# A nanobody against a Streptomyces SH3 domain-containing protein

A tryptophan on a β-strand marked this site on the target, an SH3 domain-containing protein from Streptomyces. It shared the surface with valine and leucine side chains, a tyrosine–proline loop and several polar residues.

Target sequence: MPYGTVTAPSGVYERQYPSTDSHILGGLAYRAQVGLKCKVRAQNIDGNPVWYLLRDRQAWVAARYVANTGSVPYCNQV

Starting nanobody: EVQLVESGGGVVQPGGSLRLSCAASGFTFSRGFLYWYRQAAGIERELIASILFEDNIYYVDSVKGRFTISRDNSENTMYLQMNSLRAEDTGLYYCATMLFPRNSFRIVWGQGTLVTVSS

Predicted starting complex, target first:
Amino acid sequence: MPYGTVTAPSGVYERQYPSTDSHILGGLAYRAQVGLKCKVRAQNIDGNPVWYLLRDRQAWVAARYVANTGSVPYCNQV
Amino acid sequence: EVQLVESGGGVVQPGGSLRLSCAASGFTFSRGFLYWYRQAAGIERELIASILFEDNIYYVDSVKGRFTISRDNSENTMYLQMNSLRAEDTGLYYCATMLFPRNSFRIVWGQGTLVTVSS
């Protein structure tokens, strides 16, 4: 199953839905590894419109700051 | 047109119970992400319970063991059973769904149903 690694030195916010307009639920530190459940195209963050739903938390992170280890399906395909 | 309509709110004493309903039209609940939010006066909406893929269910710590989210796909309705109600549970309760059109997402909100817990 795919996981992601946080690539931003300042970390990445975990969001309630895939937009910076949503509540910040927490954060993941630089180099943190998390399971990825699925992805959507949503708010564009620095040229990247993809957001990941985390596998073990109901939270979203901008893919711009997360490197994945494998293919992540779109949420409508799951 | 996707619509959600909440019902079941009302006034109840502390320790009491209410069952909220959320009826959907324009889509089927079995394919969407399903959420209950609440909003107390002067604060932002708070996610309190959700159902995602394969009935992956989440509760915020403040309602765990007291609230139960469920869905009835045959009635296209989601429920929130609220037990052991407390004054801090007072607020406007919204159901919401997240849908995934064309690899994107869309959130649809209900209008809300008021829950008042007071003696």

Nothing was measured at the bench: the structures were predicted, and each effect was judged by how the model scored the interface. Numbering ran sequentially along each chain, without an antibody scheme. A script chose the mutations, all in the binder, and each mutant was built on and compared with the running best.

## CDR2 and the CDR3 loop

The first mutant combined p.Ile51Trp, p.Glu54Ser and p.Tyr58Arg in CDR2 with p.Arg102Gly in CDR3. Binder Ile51 had no steady contact, Tyr58 lay against target Gln58, and Glu54 and Arg102 grazed target Lys37 and Asn76, respectively. The predicted effect was positive, and this became the running best. Binder Arg58 still met target Gln58, Trp51 and Ser54 made no lasting contact, and the Gly102 backbone hydrogen-bonded to target Asn76. Glycine's flexibility may have allowed that bond, although no mutation was isolated.

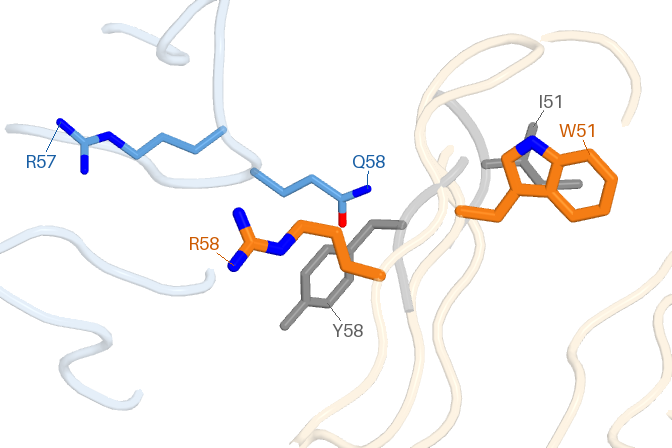
p.Tyr58Arg and p.Ile51Trp near target Arg57 and Gln58, with old side chains gray, new ones orange and target residues blue. Dashes in these pictures mark polar contacts in a single prediction; the description keeps to bonds found in a majority of the models.

Next came p.Leu52Thr, p.Phe100Asp, p.Ser104Trp and p.Ile107Gly. Binder Leu52 had touched target Gln58, Ser104 had bonded to the backbone of target Arg41, and Ile107 had met target Tyr17. Binder Phe100 had nestled among target Val40, Trp60, Cys75 and Asn76. Predicted binding was far weaker, with no reliable placement of the binder. Putting a charge into that largely nonpolar patch was one plausible cause.

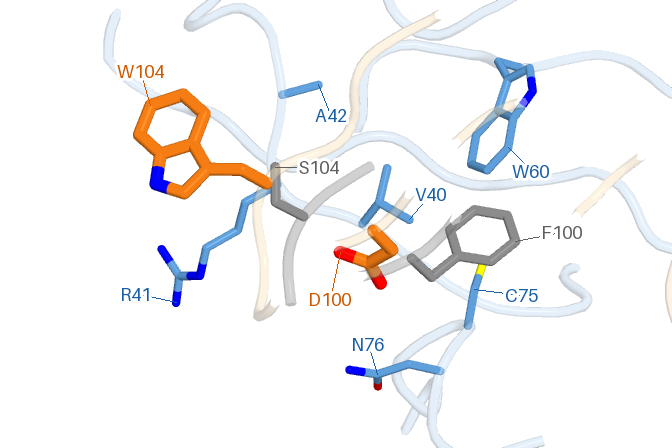
p.Phe100Asp and p.Ser104Trp beside target Val40, Arg41, Trp60 and Cys75.

The pair p.Ser104Gly and p.Phe105Leu replaced the serine bonded to target Arg41 and a ring resting on target Pro18, Val40 and Ala42. It came out far behind in the prediction. The pose was too uncertain to assign contacts, but leucine may have filled the ring's space poorly.

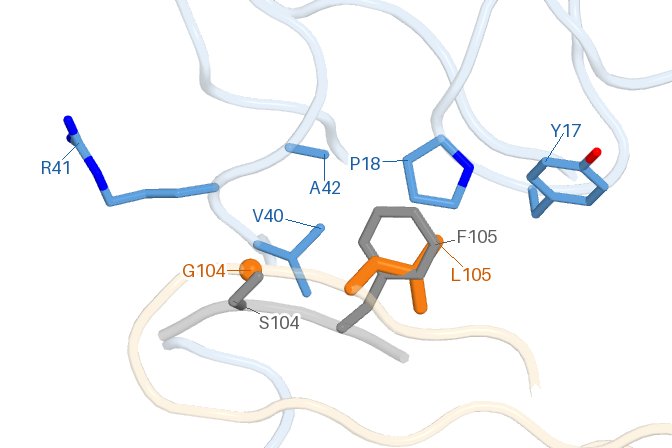
p.Phe105Leu and p.Ser104Gly overlaid on the earlier pose, near target Pro18, Val40, Arg41 and Ala42.

## Around target Gln58 and Arg41

In CDR2, p.Ser50Tyr and p.Arg58Ser changed two partners of target Gln58, the first hydrogen-bonded to it and the second packed against it. The mutant was inferior by the score. Binder Tyr50 leaned on the glutamine without bonding, and Ser58 made no steady contact. Either added bulk at 50 or lost reach at 58 could have been responsible.

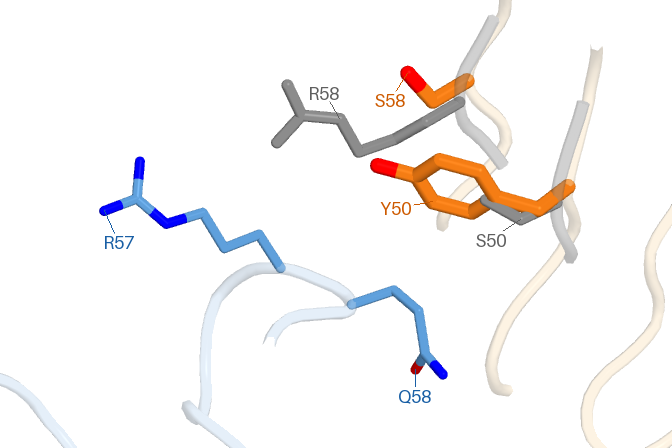
p.Ser50Tyr and p.Arg58Ser beside target Arg57 and Gln58.

Another mutant joined p.Arg31Leu, at a CDR1 position without steady contact, to p.Asn56Ser, where asparagine had both packed against and hydrogen-bonded to target Gln58. Its predicted effect was negative. Serine kept the bonds but lost the packing, and binder Phe100 parted from target Trp60, suggesting a looser fit.

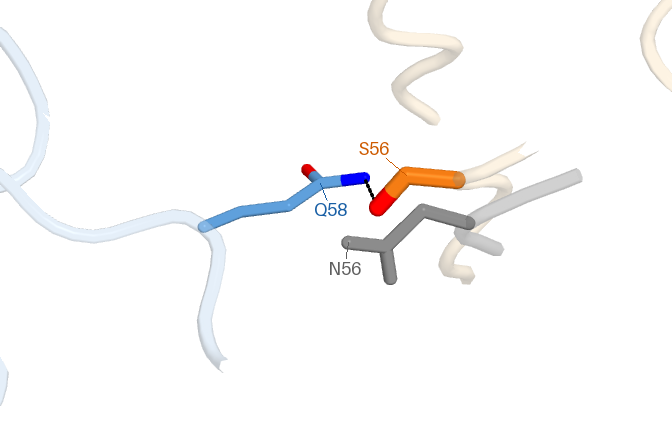
p.Asn56Ser next to target Gln58.

In CDR3, p.Ser104Gly and p.Ile107Leu altered the partners of target Arg41 and Tyr17, respectively. Predicted binding was stronger, and both entered the running best. Binder Leu107 stayed on target Tyr17, while Gly104 only brushed target Val40 and Arg41. The serine's hydrogen bond thus appeared dispensable, and leucine may have fitted the tyrosine better. This also pointed to p.Phe105Leu as the problem in the earlier mutant carrying Gly104.

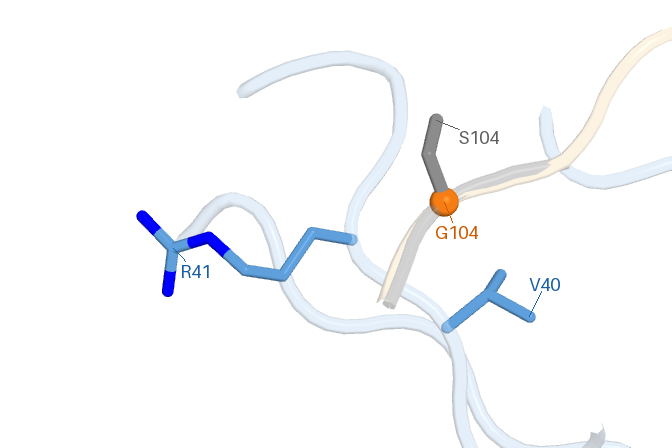
p.Ser104Gly beside target Val40 and Arg41.

The mutations p.Phe33Tyr and p.Asn103Asp followed. Binder Phe33 in CDR1 had touched target Leu53, while Asn103 had paired backbone to backbone with target Arg41 and packed against it and target Tyr74. The mutant came out behind in the prediction. Those contacts survived and Asp103 added a salt bridge to target Arg41, but CDR2 lost contacts with target Leu53 and Gln58. The ion pair may not have repaid the cost of stripping water from its charges.

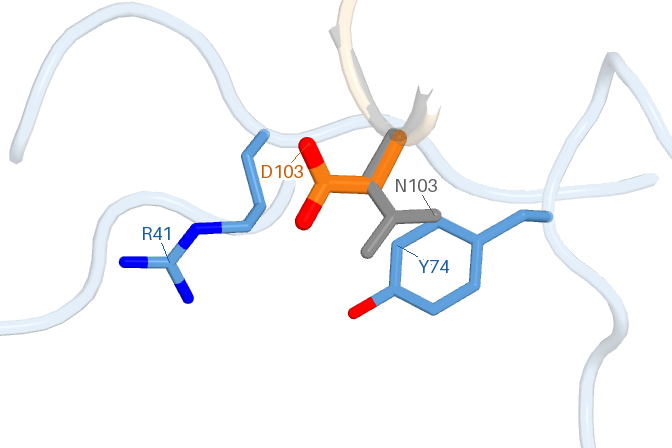
p.Asn103Asp with target Arg41 and Tyr74.

## The target's Tyr17 loop and neighbouring strands

One mutant carried p.Leu52Arg, p.Ile57Leu, p.Met98Asp and p.Leu107Tyr. Binder Leu52 had contacted target Leu53 and Gln58, and Ile57 had skimmed that glutamine. Binder Met98 had spanned target Tyr17, Pro18 and Trp60, with Leu107 sharing the tyrosine. The predicted effect was strongly negative, and no trustworthy complex emerged. Aspartate probably suited those three rings badly, though the other mutations may have contributed.

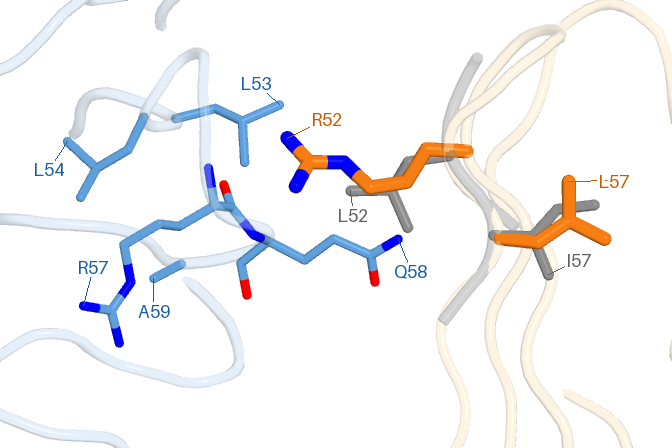
p.Leu52Arg and p.Ile57Leu overlaid on the earlier pose, near target Leu53, Arg57 and Gln58.

With p.Asn103Tyr and p.Phe105Ile, the changes fell on the partner of target Arg41 and Tyr74 and on the ring covering target Tyr17, Pro18, Val40 and Ala42. Predicted binding weakened. Binder Tyr103 preserved the asparagine's contacts, Ile105 traded target Ala42 for Trp60, and framework Tyr37 and Leu47 lost contacts with target Gln16. The branched side chain may have seated the binder differently.

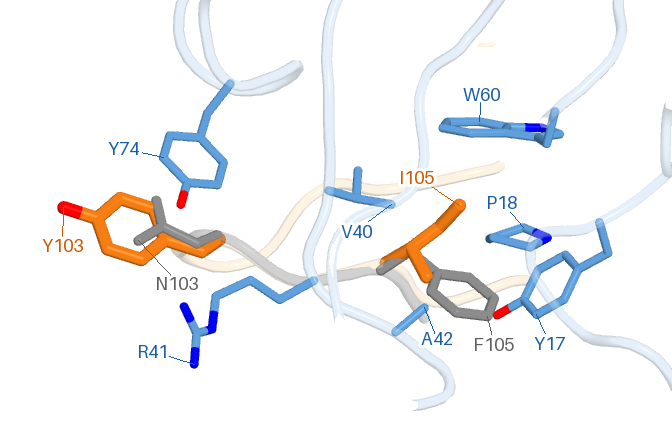
p.Phe105Ile and p.Asn103Tyr among target Tyr17, Pro18, Arg41, Trp60 and Tyr74.

Then p.Asn103Asp, again at the contact with target Arg41 and Tyr74, was paired with p.Leu107Val, at the contact with target Tyr17. By the score, this was inferior. The salt bridge reappeared, but valine, presumably too short, lost the tyrosine. Neither mutant with that bridge had shown a net benefit.

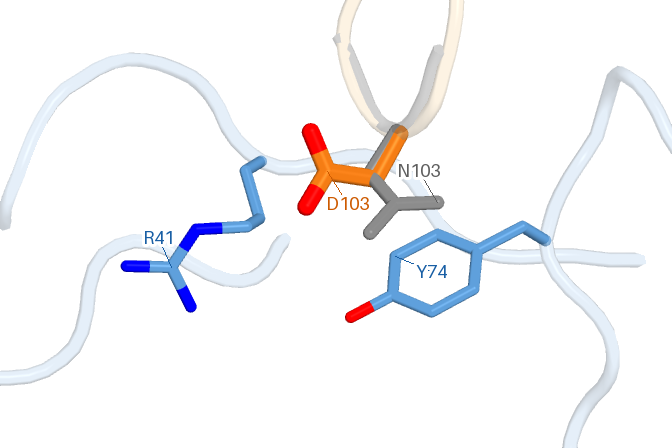
p.Asn103Asp near target Arg41 and Tyr74.

## Target Lys37, Leu53 and the short helix

The next pair was p.Phe53Leu and p.Gly102Arg. Binder Phe53 had lain across target Lys37, Leu53 and Val78, and the Gly102 backbone had bonded to Asn76 in the target's helix. The mutant fell far behind in the prediction. The new leucine reached only target Lys37, Arg102 held no steady contact, and binder Phe100 lost target Asn76. Loosening two patches together could explain the size of the drop.

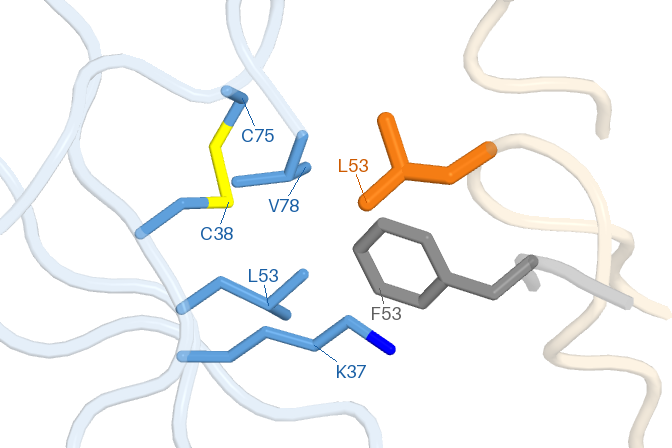
p.Phe53Leu facing target Lys37, Leu53 and Val78.

Four mutations, p.Ser50Lys, p.Leu52Met, p.Phe53Tyr and p.Gly104Pro, arrived together. The three CDR2 residues had collectively engaged target Lys37, Leu53, Gln58 and Val78, while Gly104 had grazed target Val40 and Arg41. Predicted binding was much weaker, and the model found no convincing arrangement. Proline might have distorted CDR3, or lysine crowded CDR2, but there were no contacts to check.

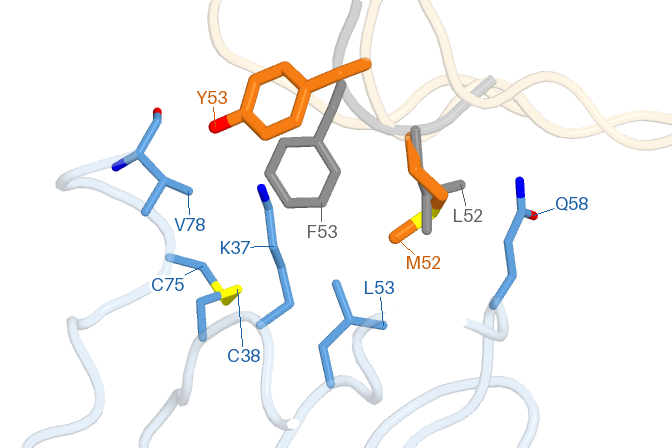
p.Phe53Tyr and p.Leu52Met overlaid on the earlier pose, near target Lys37, Leu53 and Gln58.

In p.Asn56Arg with p.Phe100Leu, a partner of target Gln58 was exchanged along with the ring touching target Val40, Trp60, Cys75 and Asn76. The effect was negative in the prediction. Binder Arg56 retained only its backbone bond, and Leu100 reached only target Cys75 and Asn76. Leucine seemed too small to bridge the target's helix and strands.

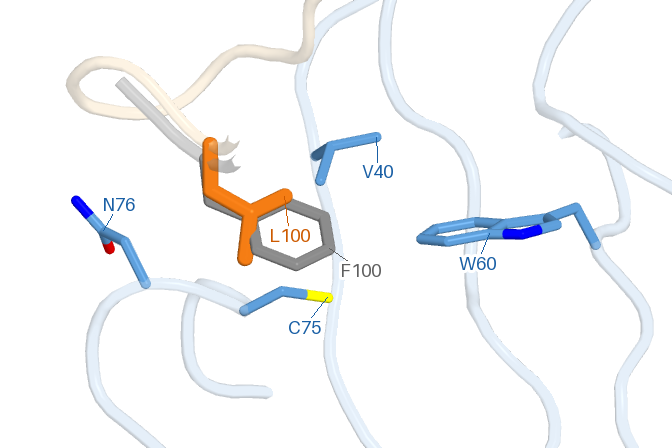
p.Phe100Leu among target Val40, Trp60, Cys75 and Asn76.

A further mutant combined p.Phe53Leu with three reversions, p.Arg58Tyr, p.Gly102Arg and p.Gly104Ser. Binder Phe53 had covered the patch around target Leu53, and Arg58 had touched target Gln58 and bonded to the backbone of target Asp56. Binder Gly102 had bonded to target Asn76, while Gly104 had made only glancing contact. The mutant proved inferior by the score. This time leucine kept the ring's partners, but Tyr58 and Ser104 scarcely met the target, and Arg102 again lost the backbone bond. Missing polar contacts were a plausible cause.

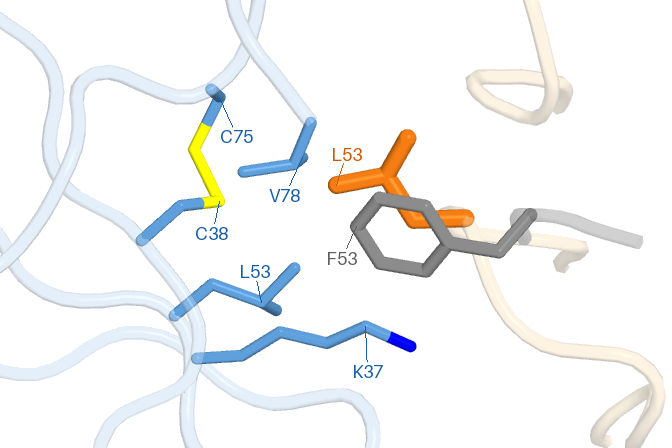
p.Phe53Leu near target Lys37, Cys38, Leu53 and Val78.

## The binder's phenylalanines and their neighbours

The set p.Phe53Glu, p.Arg58Asp, p.Asn103Trp and p.Phe105Leu spanned CDR2 and CDR3. The old residues' target partners had included Leu53, Asp56, Arg41 and Tyr17, respectively. It was far inferior by the score and could not be placed with confidence. Losing two packed rings and bringing an acid near target Asp56 may both have hurt.

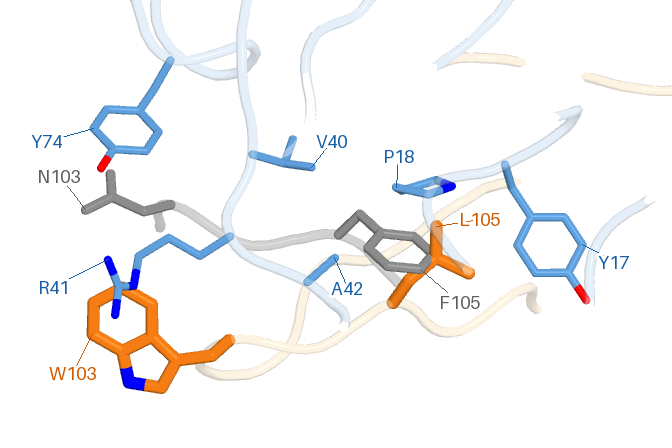
p.Phe105Leu and p.Asn103Trp overlaid on the earlier pose, near target Tyr17, Pro18, Arg41 and Tyr74.

Within CDR3, p.Phe100His and p.Asn103Leu replaced the ring against target Trp60 and the helix, and the asparagine against target Arg41 and Tyr74. Predicted binding weakened sharply, leaving no dependable pose. The more polar histidine may have matched the patch poorly, although it was never tested alone.

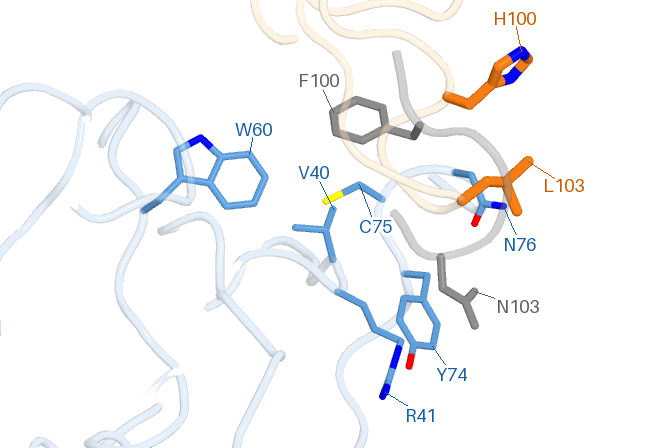
p.Phe100His and p.Asn103Leu overlaid on the earlier pose, near target Arg41, Trp60, Tyr74 and Cys75.

Rings replaced rings in p.Phe53His and p.Phe105Trp. Binder Phe53 had rested on target Lys37, Leu53 and Val78, and Phe105 on target Tyr17, Pro18, Val40 and Ala42. The prediction put this mutant behind. Tryptophan kept the same partners, whereas histidine disengaged and binder Asn56 lost its bonds to target Gln58, making CDR2 the likelier source of the loss.

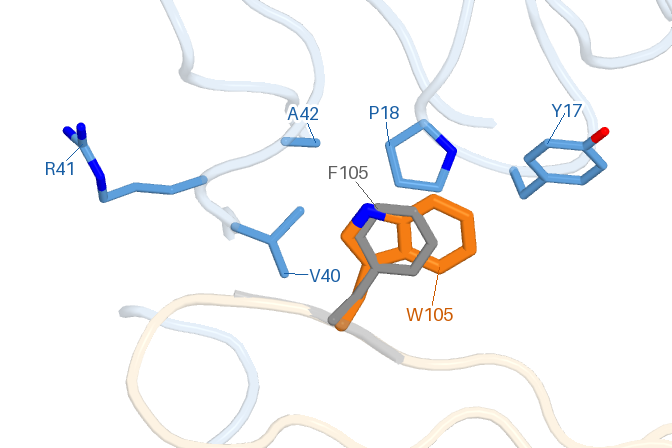
p.Phe105Trp among target Tyr17, Pro18, Val40 and Ala42.

The mutations p.Leu52Asp and p.Gly102Asn replaced a leucine touching target Leu53 and Gln58 and the glycine bonded to target Asn76. The mutant was superior by the score and became the running best. Binder Asp52 stayed against target Gln58, and Asn102 kept the backbone bond, which therefore did not require glycine. Binder Phe33 gained packing against target Gln58 and Trp60 and a backbone bond to the glutamine, while binder Ser50 and Asn56 lost bonds to it. That rearrangement may have supplied the gain, but neither mutation could be credited alone.

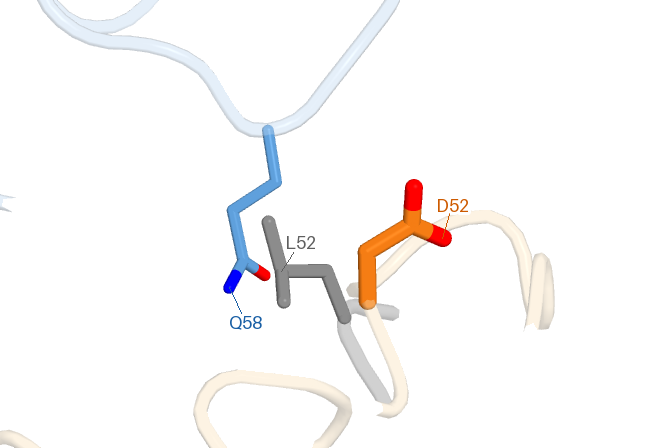
p.Leu52Asp beside target Gln58, with the old binder overlaid on the new pose.

## The whole interface

That mutant was the overall best, far ahead of the start in the prediction and with a confidently modelled interface. It carried p.Ile51Trp, p.Leu52Asp, p.Glu54Ser, p.Tyr58Arg, p.Arg102Asn, p.Ser104Gly and p.Ile107Leu.

Final nanobody: EVQLVESGGGVVQPGGSLRLSCAASGFTFSRGFLYWYRQAAGIERELIASWDFSDNIRYVDSVKGRFTISRDNSENTMYLQMNSLRAEDTGLYYCATMLFPNNGFRLVWGQGTLVTVSS

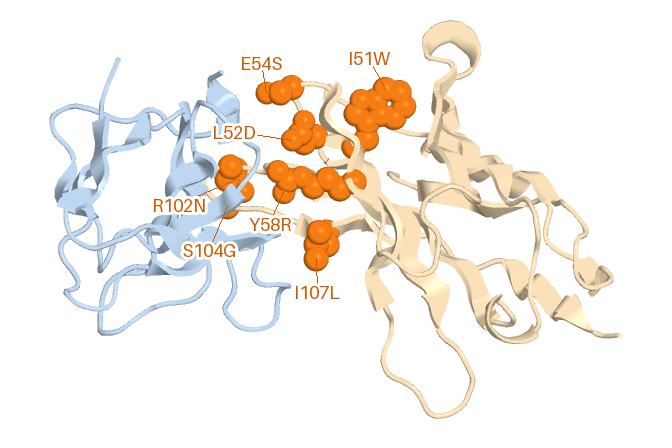
The final complex, with the target pale blue, the binder pale orange and side chains that differ from the start as orange spheres.

The predictions favored a hydrophobic CDR3 face, though mutations always came in groups and individual preferences remained inferences. Binder Phe100 bridged target Trp60 and the helix, Met98 and Phe105 covered target Tyr17 and Pro18, and Leu107 reached the same tyrosine. Backbone hydrogen bonds complemented this packing, from glycine or asparagine at binder 102 to target Asn76 and from binder Asn103 to target Arg41. A small residue sufficed at 104.

In CDR1 and CDR2, the predictions favored keeping Phe33 and Phe53, whose backbones both ended up bonded to target Gln58, and they accommodated aspartate at 52. Mutants fared worse when they put acids at binder 98 or 100, smaller or more polar residues at 53, 100 or 105, valine at 107, or arginine back at 102. An added salt bridge to target Arg41 did not make up for contacts lost elsewhere.